Interviewer: The target is microtubule associated protein 1 light chain 3 gamma.

Target sequence: MQPLQTYQVVRPFKQRKSFATRVEEVASIRGKFPTKIPVIVERYQREKYLPLLDKTKFLVPQELTMTQFITIIRSRMALSNTQAFYLLVNNRSLASMSLTLAEVYRNYKDEDGFLYMTYASQEMFGGFLTIGNCKECLLKT

Starting binder: QPPVVPELDEEGRWFYLFAVADENGNGKYRALYSKSPDITLEEAEKQMRELLKKLGLPNAKVVVIDDNYFEEIGPNQ

Co-folded model of the target and the binder:
């Protein structure tokens, strides 16, 4: 007899794993690969056009630029050159995409040690603009 | 590359994580939970598709998300 199974709508990575587990994962992987950055990449919750990635956790060389990383992610999605793609890092737009992962990590890593990124087909700004302040827009979603 | 296996949550439940998108591209993450580590990905995917059929989404795209392992990016990739 197979065990019973249940279904739940799953929360983002930070809500699926405890803080302690996330810290332990970072400490372990950084110990093994000290020149690589542990990155979480997730789709914006309301995104409707860009595909979901089949991986959430990435280990990225610290010397890679954000432009290079974005190019790799776009390639994994098979996006055409005309498909809009925007990336928030720790819920903020970066000032420059020429920054290396090392520079981004130093300034934007989470308290758990992961670097969190969210992608979307529409430009997003801080929490205020990202959540939409238009009542009509909120009701339509 | 190791096979996709279920993860253990902090409450002692085993689970697979899926990305599920309907025909309009509206996607959500959904999990299948089990009390046993023995559920295979094939069994989990089958049960996820049965659930989606009951929810009126028989054609939804289902992709397992592997949160057990990091995807390594090469220096020149």

Designer: All structures and effects here come from computation, not from experiment.

Interviewer: The first candidate is E72M. The binder's loop residue E72 forms a salt bridge with target K36 and rests on L59. True or false: this variant would outperform the starting design.

Designer: False, the two are predicted to tie. Methionine lies against target F33, K36 and L59, so added nonpolar contact may offset the lost charge pair. We keep E72.

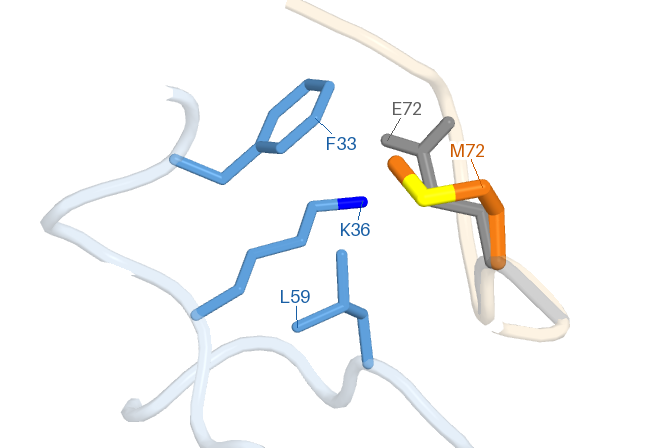
E72M with target F33, K36 and L59; the old side chain is gray, the new one orange and target residues blue. Each close-up shows one of several predicted models, with close polar atoms joined by dashes; the description keeps to bonds found in a majority of the models.

Interviewer: Loop residue E10 hydrogen-bonds to target S18 and T21. Is the E10H variant a weaker or stronger partner?

Designer: Apparently neither, in the model. Histidine bonds to the backbone of target Q15 and K17 instead, probably an even trade of polar contacts. E10 stays.

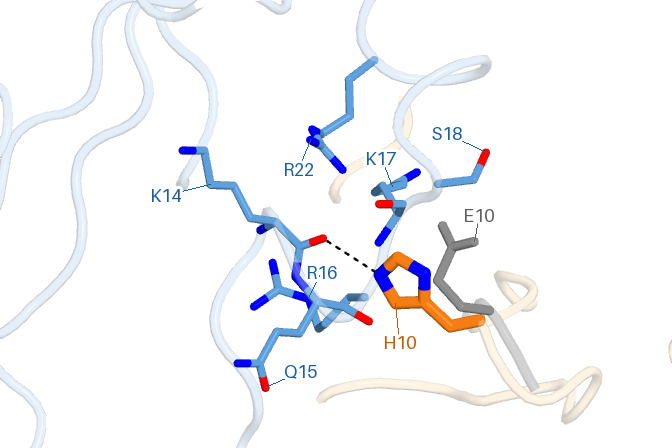
E10H with target Q15, K17 and S18.

Interviewer: L51, in the binder's helix, sits against target Y7. Does L51R compromise binding?

Designer: Yes, predicted binding suffers, and we keep leucine. The model cannot place this variant with confidence, so I can only infer that a long, charged side chain suits that aromatic ring less well.

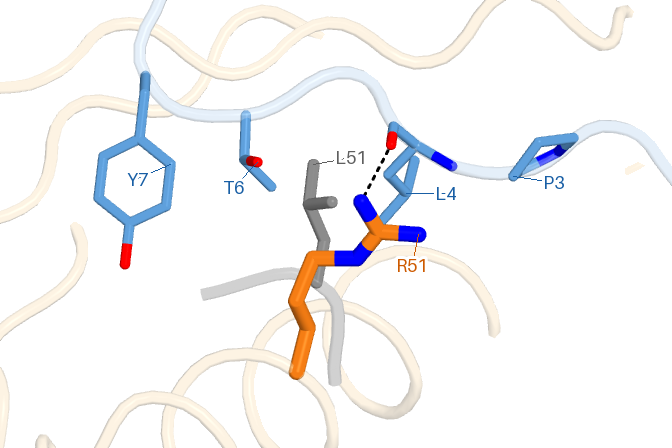
L51R with target T6 and Y7.

Interviewer: Next come G27Q and M48I. G27, in the third strand, bonds to target R43 through its backbone, while M48, in the helix, contacts target Y7. Where does this candidate stand?

Designer: Ahead in the predictions, so it becomes the working design. Q27 hydrogen-bonds to target R43 and lies against both it and L52, while I48 keeps the Y7 contact. Glutamine plausibly fills space that glycine leaves empty, but neither change is tested alone.

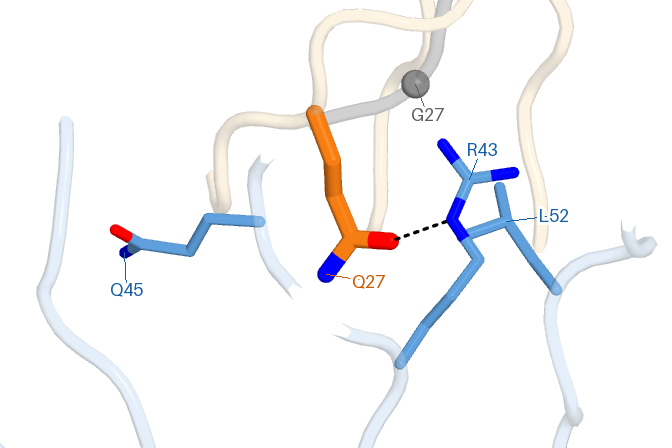
G27Q with target R43, Q45 and L52.

Interviewer: Strand residues R13 and K61 only graze target Q8 and L52, respectively, and E72 pairs with target K36. After R13E, K61Y and E72N, how well does this binder bind?

Designer: Far less well than the working design, the model suggests. E13 bonds to target T21, Y61 finds no lasting partner, and N72 holds target K36 by just a hydrogen bond. The binder shifts, and its E7 and E10 lose their polar contacts. Methionine gives up the K36 salt bridge harmlessly, so that loss alone is an unlikely explanation.

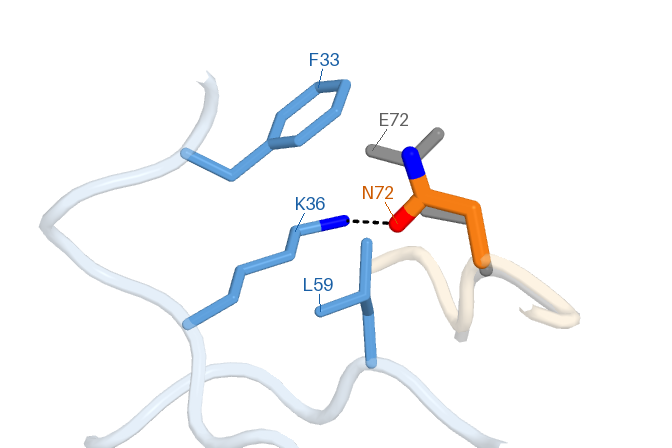
E72N with target F33, K36 and L59.

Interviewer: Y29, in the third strand, pairs backbones with target V10 and touches P12. V63, in the fourth, meets target L52 and D54. How would Y29W with V63I change engagement?

Designer: It weakens the computed engagement. W29 touches target V10 and L52 but loses the backbone pairing, and I63 keeps only D54. The larger side chains may fit awkwardly around L52, though I cannot separate their effects.

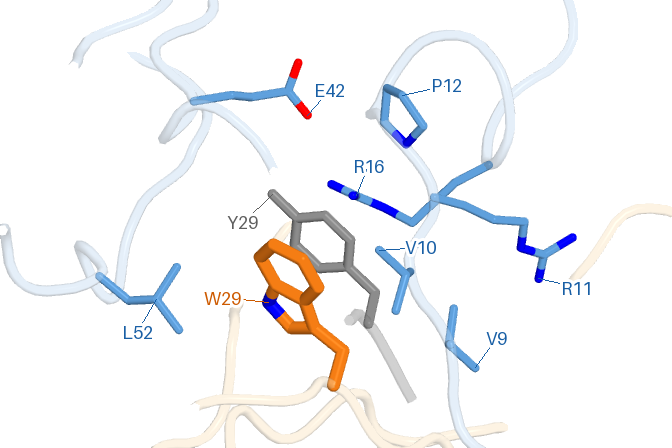
Y29W with target V10, P12 and L52.

Interviewer: Now R30M, Y33Q and I65N. In the third strand, R30 brushes target Q8 to V10, and Y33 pairs backbones with target T6 and rests on Q8. Loop residue I65 skims the area around target D54. True or false: this candidate would beat the working design.

Designer: False, it is expected to underperform. N65 gains hydrogen bonds to target T56 and the L53 backbone, but M30 remains peripheral and Q33 loses both tyrosine contacts. The end of the strand pairing may be loosening.

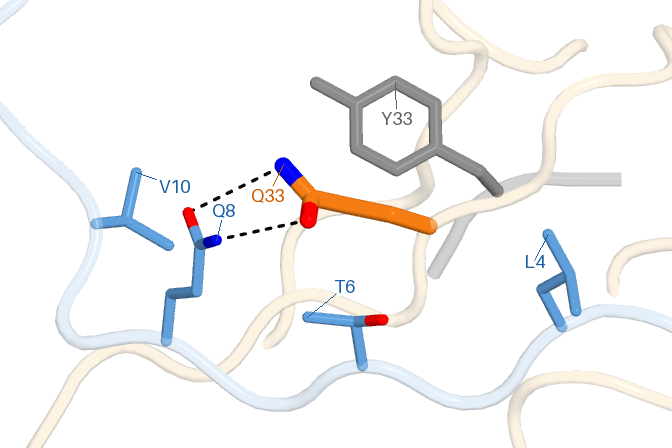
Y33Q with target L4, T6 and Q8.

Interviewer: K54, in the binder's helix, has no persistent contact with the target. Does K54E make a weaker or stronger partner?

Designer: Weaker, it appears from the model. Glutamate finds no partner either, while the binder's E10 loses its bonds to target S18 and T21. The local contacts don't explain this result.

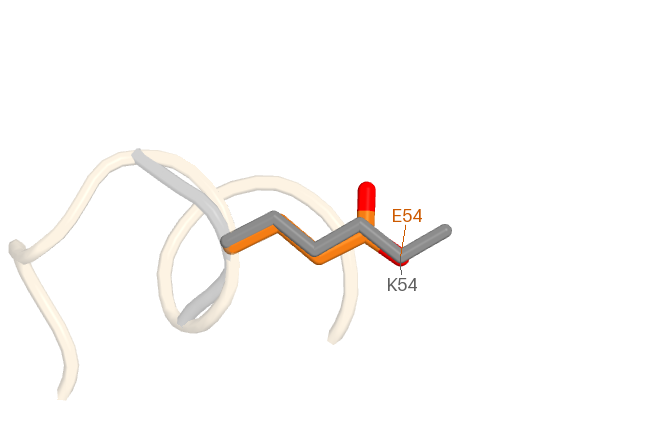
K54E, with no target residue near enough to draw.

Interviewer: N76, in the binder's tail, also lacks a steady partner. Does N76R compromise binding?

Designer: No, it matches the working design in the predictions. Arginine stays unengaged too, which probably explains the tie. We keep N76.

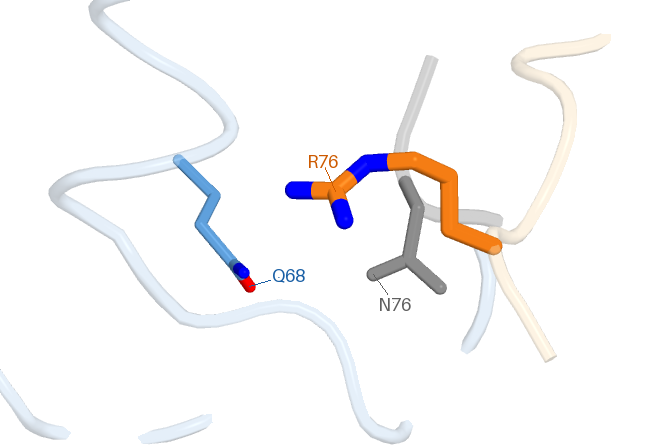
N76R with target Q68.

Interviewer: Take three strand changes, A21I, V62I and V63F. A21 lightly touches target R43 and L52, V62 has no regular contact, and V63 sits on target L52 and D54. Where does this variant stand?

Designer: Behind the working design, as modelled. Neither isoleucine settles against the target, and F63 only grazes L52. Both candidates that enlarge position 63 lose contact there, which hints at limited room, though each carries other changes.

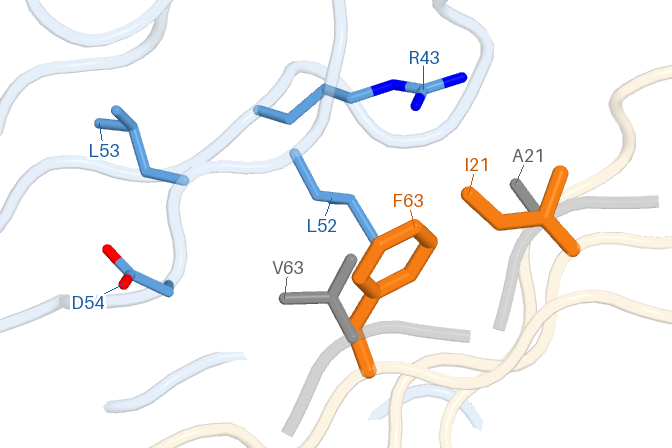
V63F and A21I with target R43, L52 and D54.

Interviewer: Back to Y29, with its backbone pairing to target V10 and its contact with P12. After Y29E alone, how well does the binder bind?

Designer: Probably better than before, by prediction, and this becomes the working design. E29 lies against target V10 and L52, but the backbone pairing goes, as do the binder's E10 bonds to target S18 and T21. Glutamate might suit the target's many basic residues, yet no new salt bridge appears, so the contacts leave the gain unexplained.

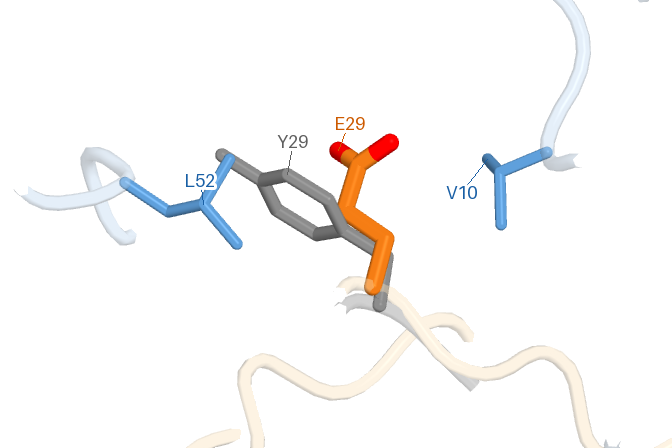
Y29E with target V10 and L52.

Interviewer: Its neighbor R30 now skims target T6, Y7 and V10. How would R30I change engagement?

Designer: It weakens predicted engagement, so R30 stays. Isoleucine settles against target Y7, but the binder's E7 loses its salt bridge to target K17. The extra nonpolar contact seems insufficient in this setting.

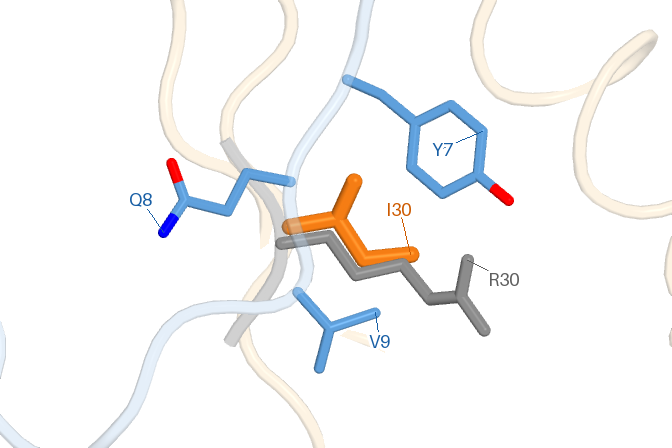
R30I with target Y7, Q8 and V9.

Interviewer: Now R30I comes with two loop changes, D66N and G74P. D66 pairs backbones with target D54 and T56 and forms a salt bridge with K55, while G74 brushes target P61. True or false: this would outperform the working design.

Designer: False, it is predicted to fall far short. Neutral N66 keeps only the pairing with target D54, and I30 and P74 make glancing contact. Since the drop exceeds that of R30I alone, the loop changes probably contribute, perhaps through lost anchoring or proline's rigidity.

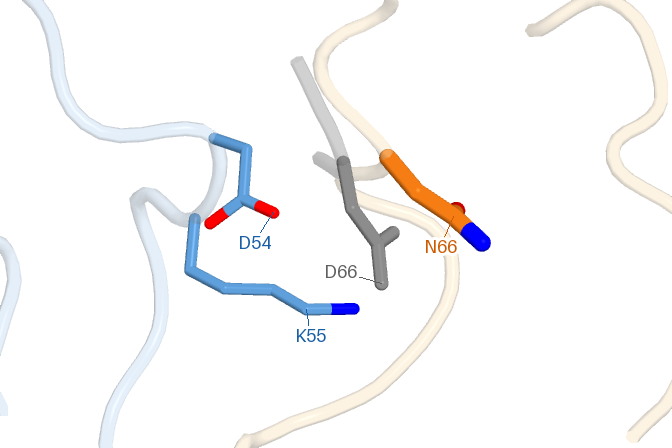
D66N with target D54 and K55.

Interviewer: Next are E29Y, R30I and F70W. E29 touches target V10 and L52, and R30 is still peripheral. Loop residue F70 nestles among target I29, P38, K57, F58, L59 and F114. Weaker or stronger?

Designer: Stronger, the model indicates, making this the working design. Y29 regains its contacts with target V10 and P12 and hydrogen-bonds to E42, I30 meets target Y7, and W70 occupies the same pocket as phenylalanine. The binder's E7 and D66 lose their salt bridges. The larger ring may fill that mostly hydrophobic pocket better, an appealing idea since R30I alone hurts, but F70W is never isolated.

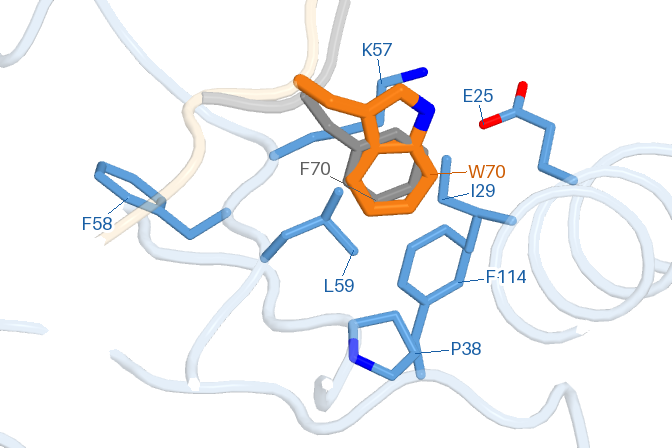
F70W with target I29, P38, K57, F58, L59 and F114.

Interviewer: In the third strand, G25 bonds through its backbone to target R43, and L32 grazes target T6 and Y7. L51 still rests on that Y7. Do G25P, L32P and L51Y together compromise binding?

Designer: Yes, severely, according to the predictions. None of the new residues holds a contact, and the binder shifts position. Proline lacks a backbone amide hydrogen and restricts the chain, so the strand may distort, although the tyrosine could also contribute.

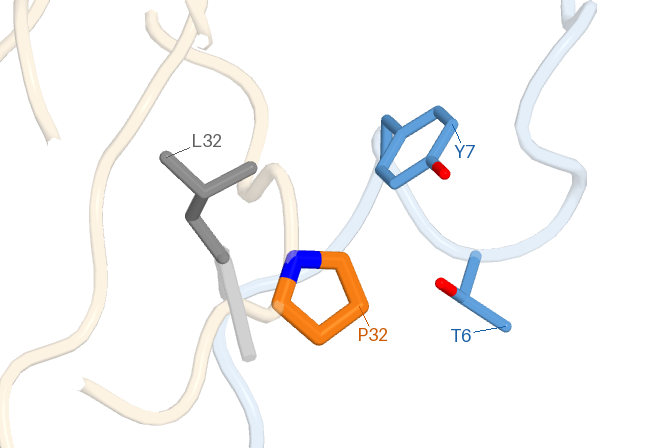
L32P with target T6 and Y7.

Interviewer: Y33 now lies along target T6, Y7 and Q8, bonding to Q8 and the T6 backbone. V64, in the fourth strand, just reaches target D54. Where does Y33N with V64I stand?

Designer: Behind the working design, computationally. N33 keeps the backbone pairing and adds a bond to target T6, but loses the ring's broad contact, while I64 remains marginal. As with glutamine here, a smaller polar side chain seems a poor substitute, though neither is tested alone.

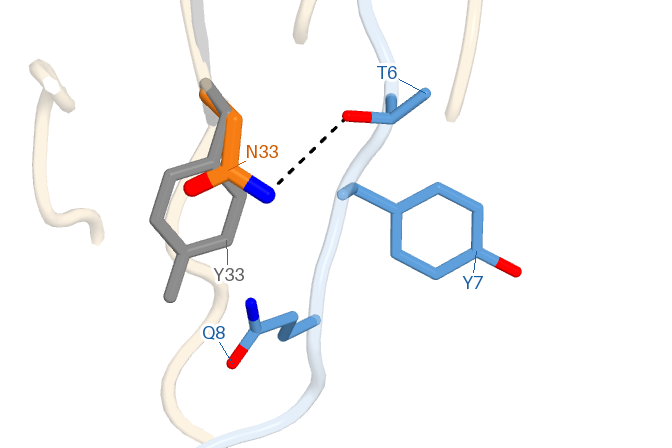
Y33N with target T6, Y7 and Q8.

Interviewer: Which design comes out best overall?

Designer: The one from the E29Y, R30I and F70W candidate. It differs from the start by G27Q, R30I, M48I and F70W, and is predicted to bind far better, with a confidently modelled interface.

Final binder: QPPVVPELDEEGRWFYLFAVADENGNQKYIALYSKSPDITLEEAEKQIRELLKKLGLPNAKVVVIDDNYWEEIGPNQ

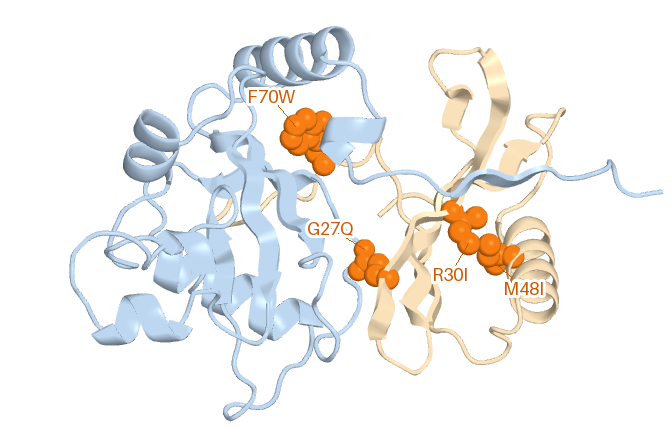
The whole final complex, with the target pale blue, the binder pale orange and side chains that differ from the start as orange spheres.

Interviewer: What does this target want from a binder?

Designer: The predictions favor two main anchors. One is the binder's loop from 67 to 73. It places an aromatic at 70 in the pocket around target I29, P38 and F114, and a hydrophobic I73 against target F58, V60 and P61. The backbones of E71 and I73 pair with the target's strand at K57 and L59. Acidic D67, E71 and E72 meet target R16, R76 and K36, respectively, though methionine also serves at 72.

The other is the binder's third strand, paired with target T6, Q8 and V10. The favored design has tyrosine at 33, glutamine at 27 reaching target R43, leucine at 51 against target Y7, and compact A21 and V63 beside target L52. Position 29 can take tyrosine or glutamate, and isoleucine at 30 appears to depend on its accompanying changes.

The predictions argue against arginine at 51 and glutamate at 54. Less firmly, because these changes come in groups, they discourage prolines in the pairing strand, small polar residues at 33, extra bulk at 63, and combining a neutral residue at 66 with proline at 74.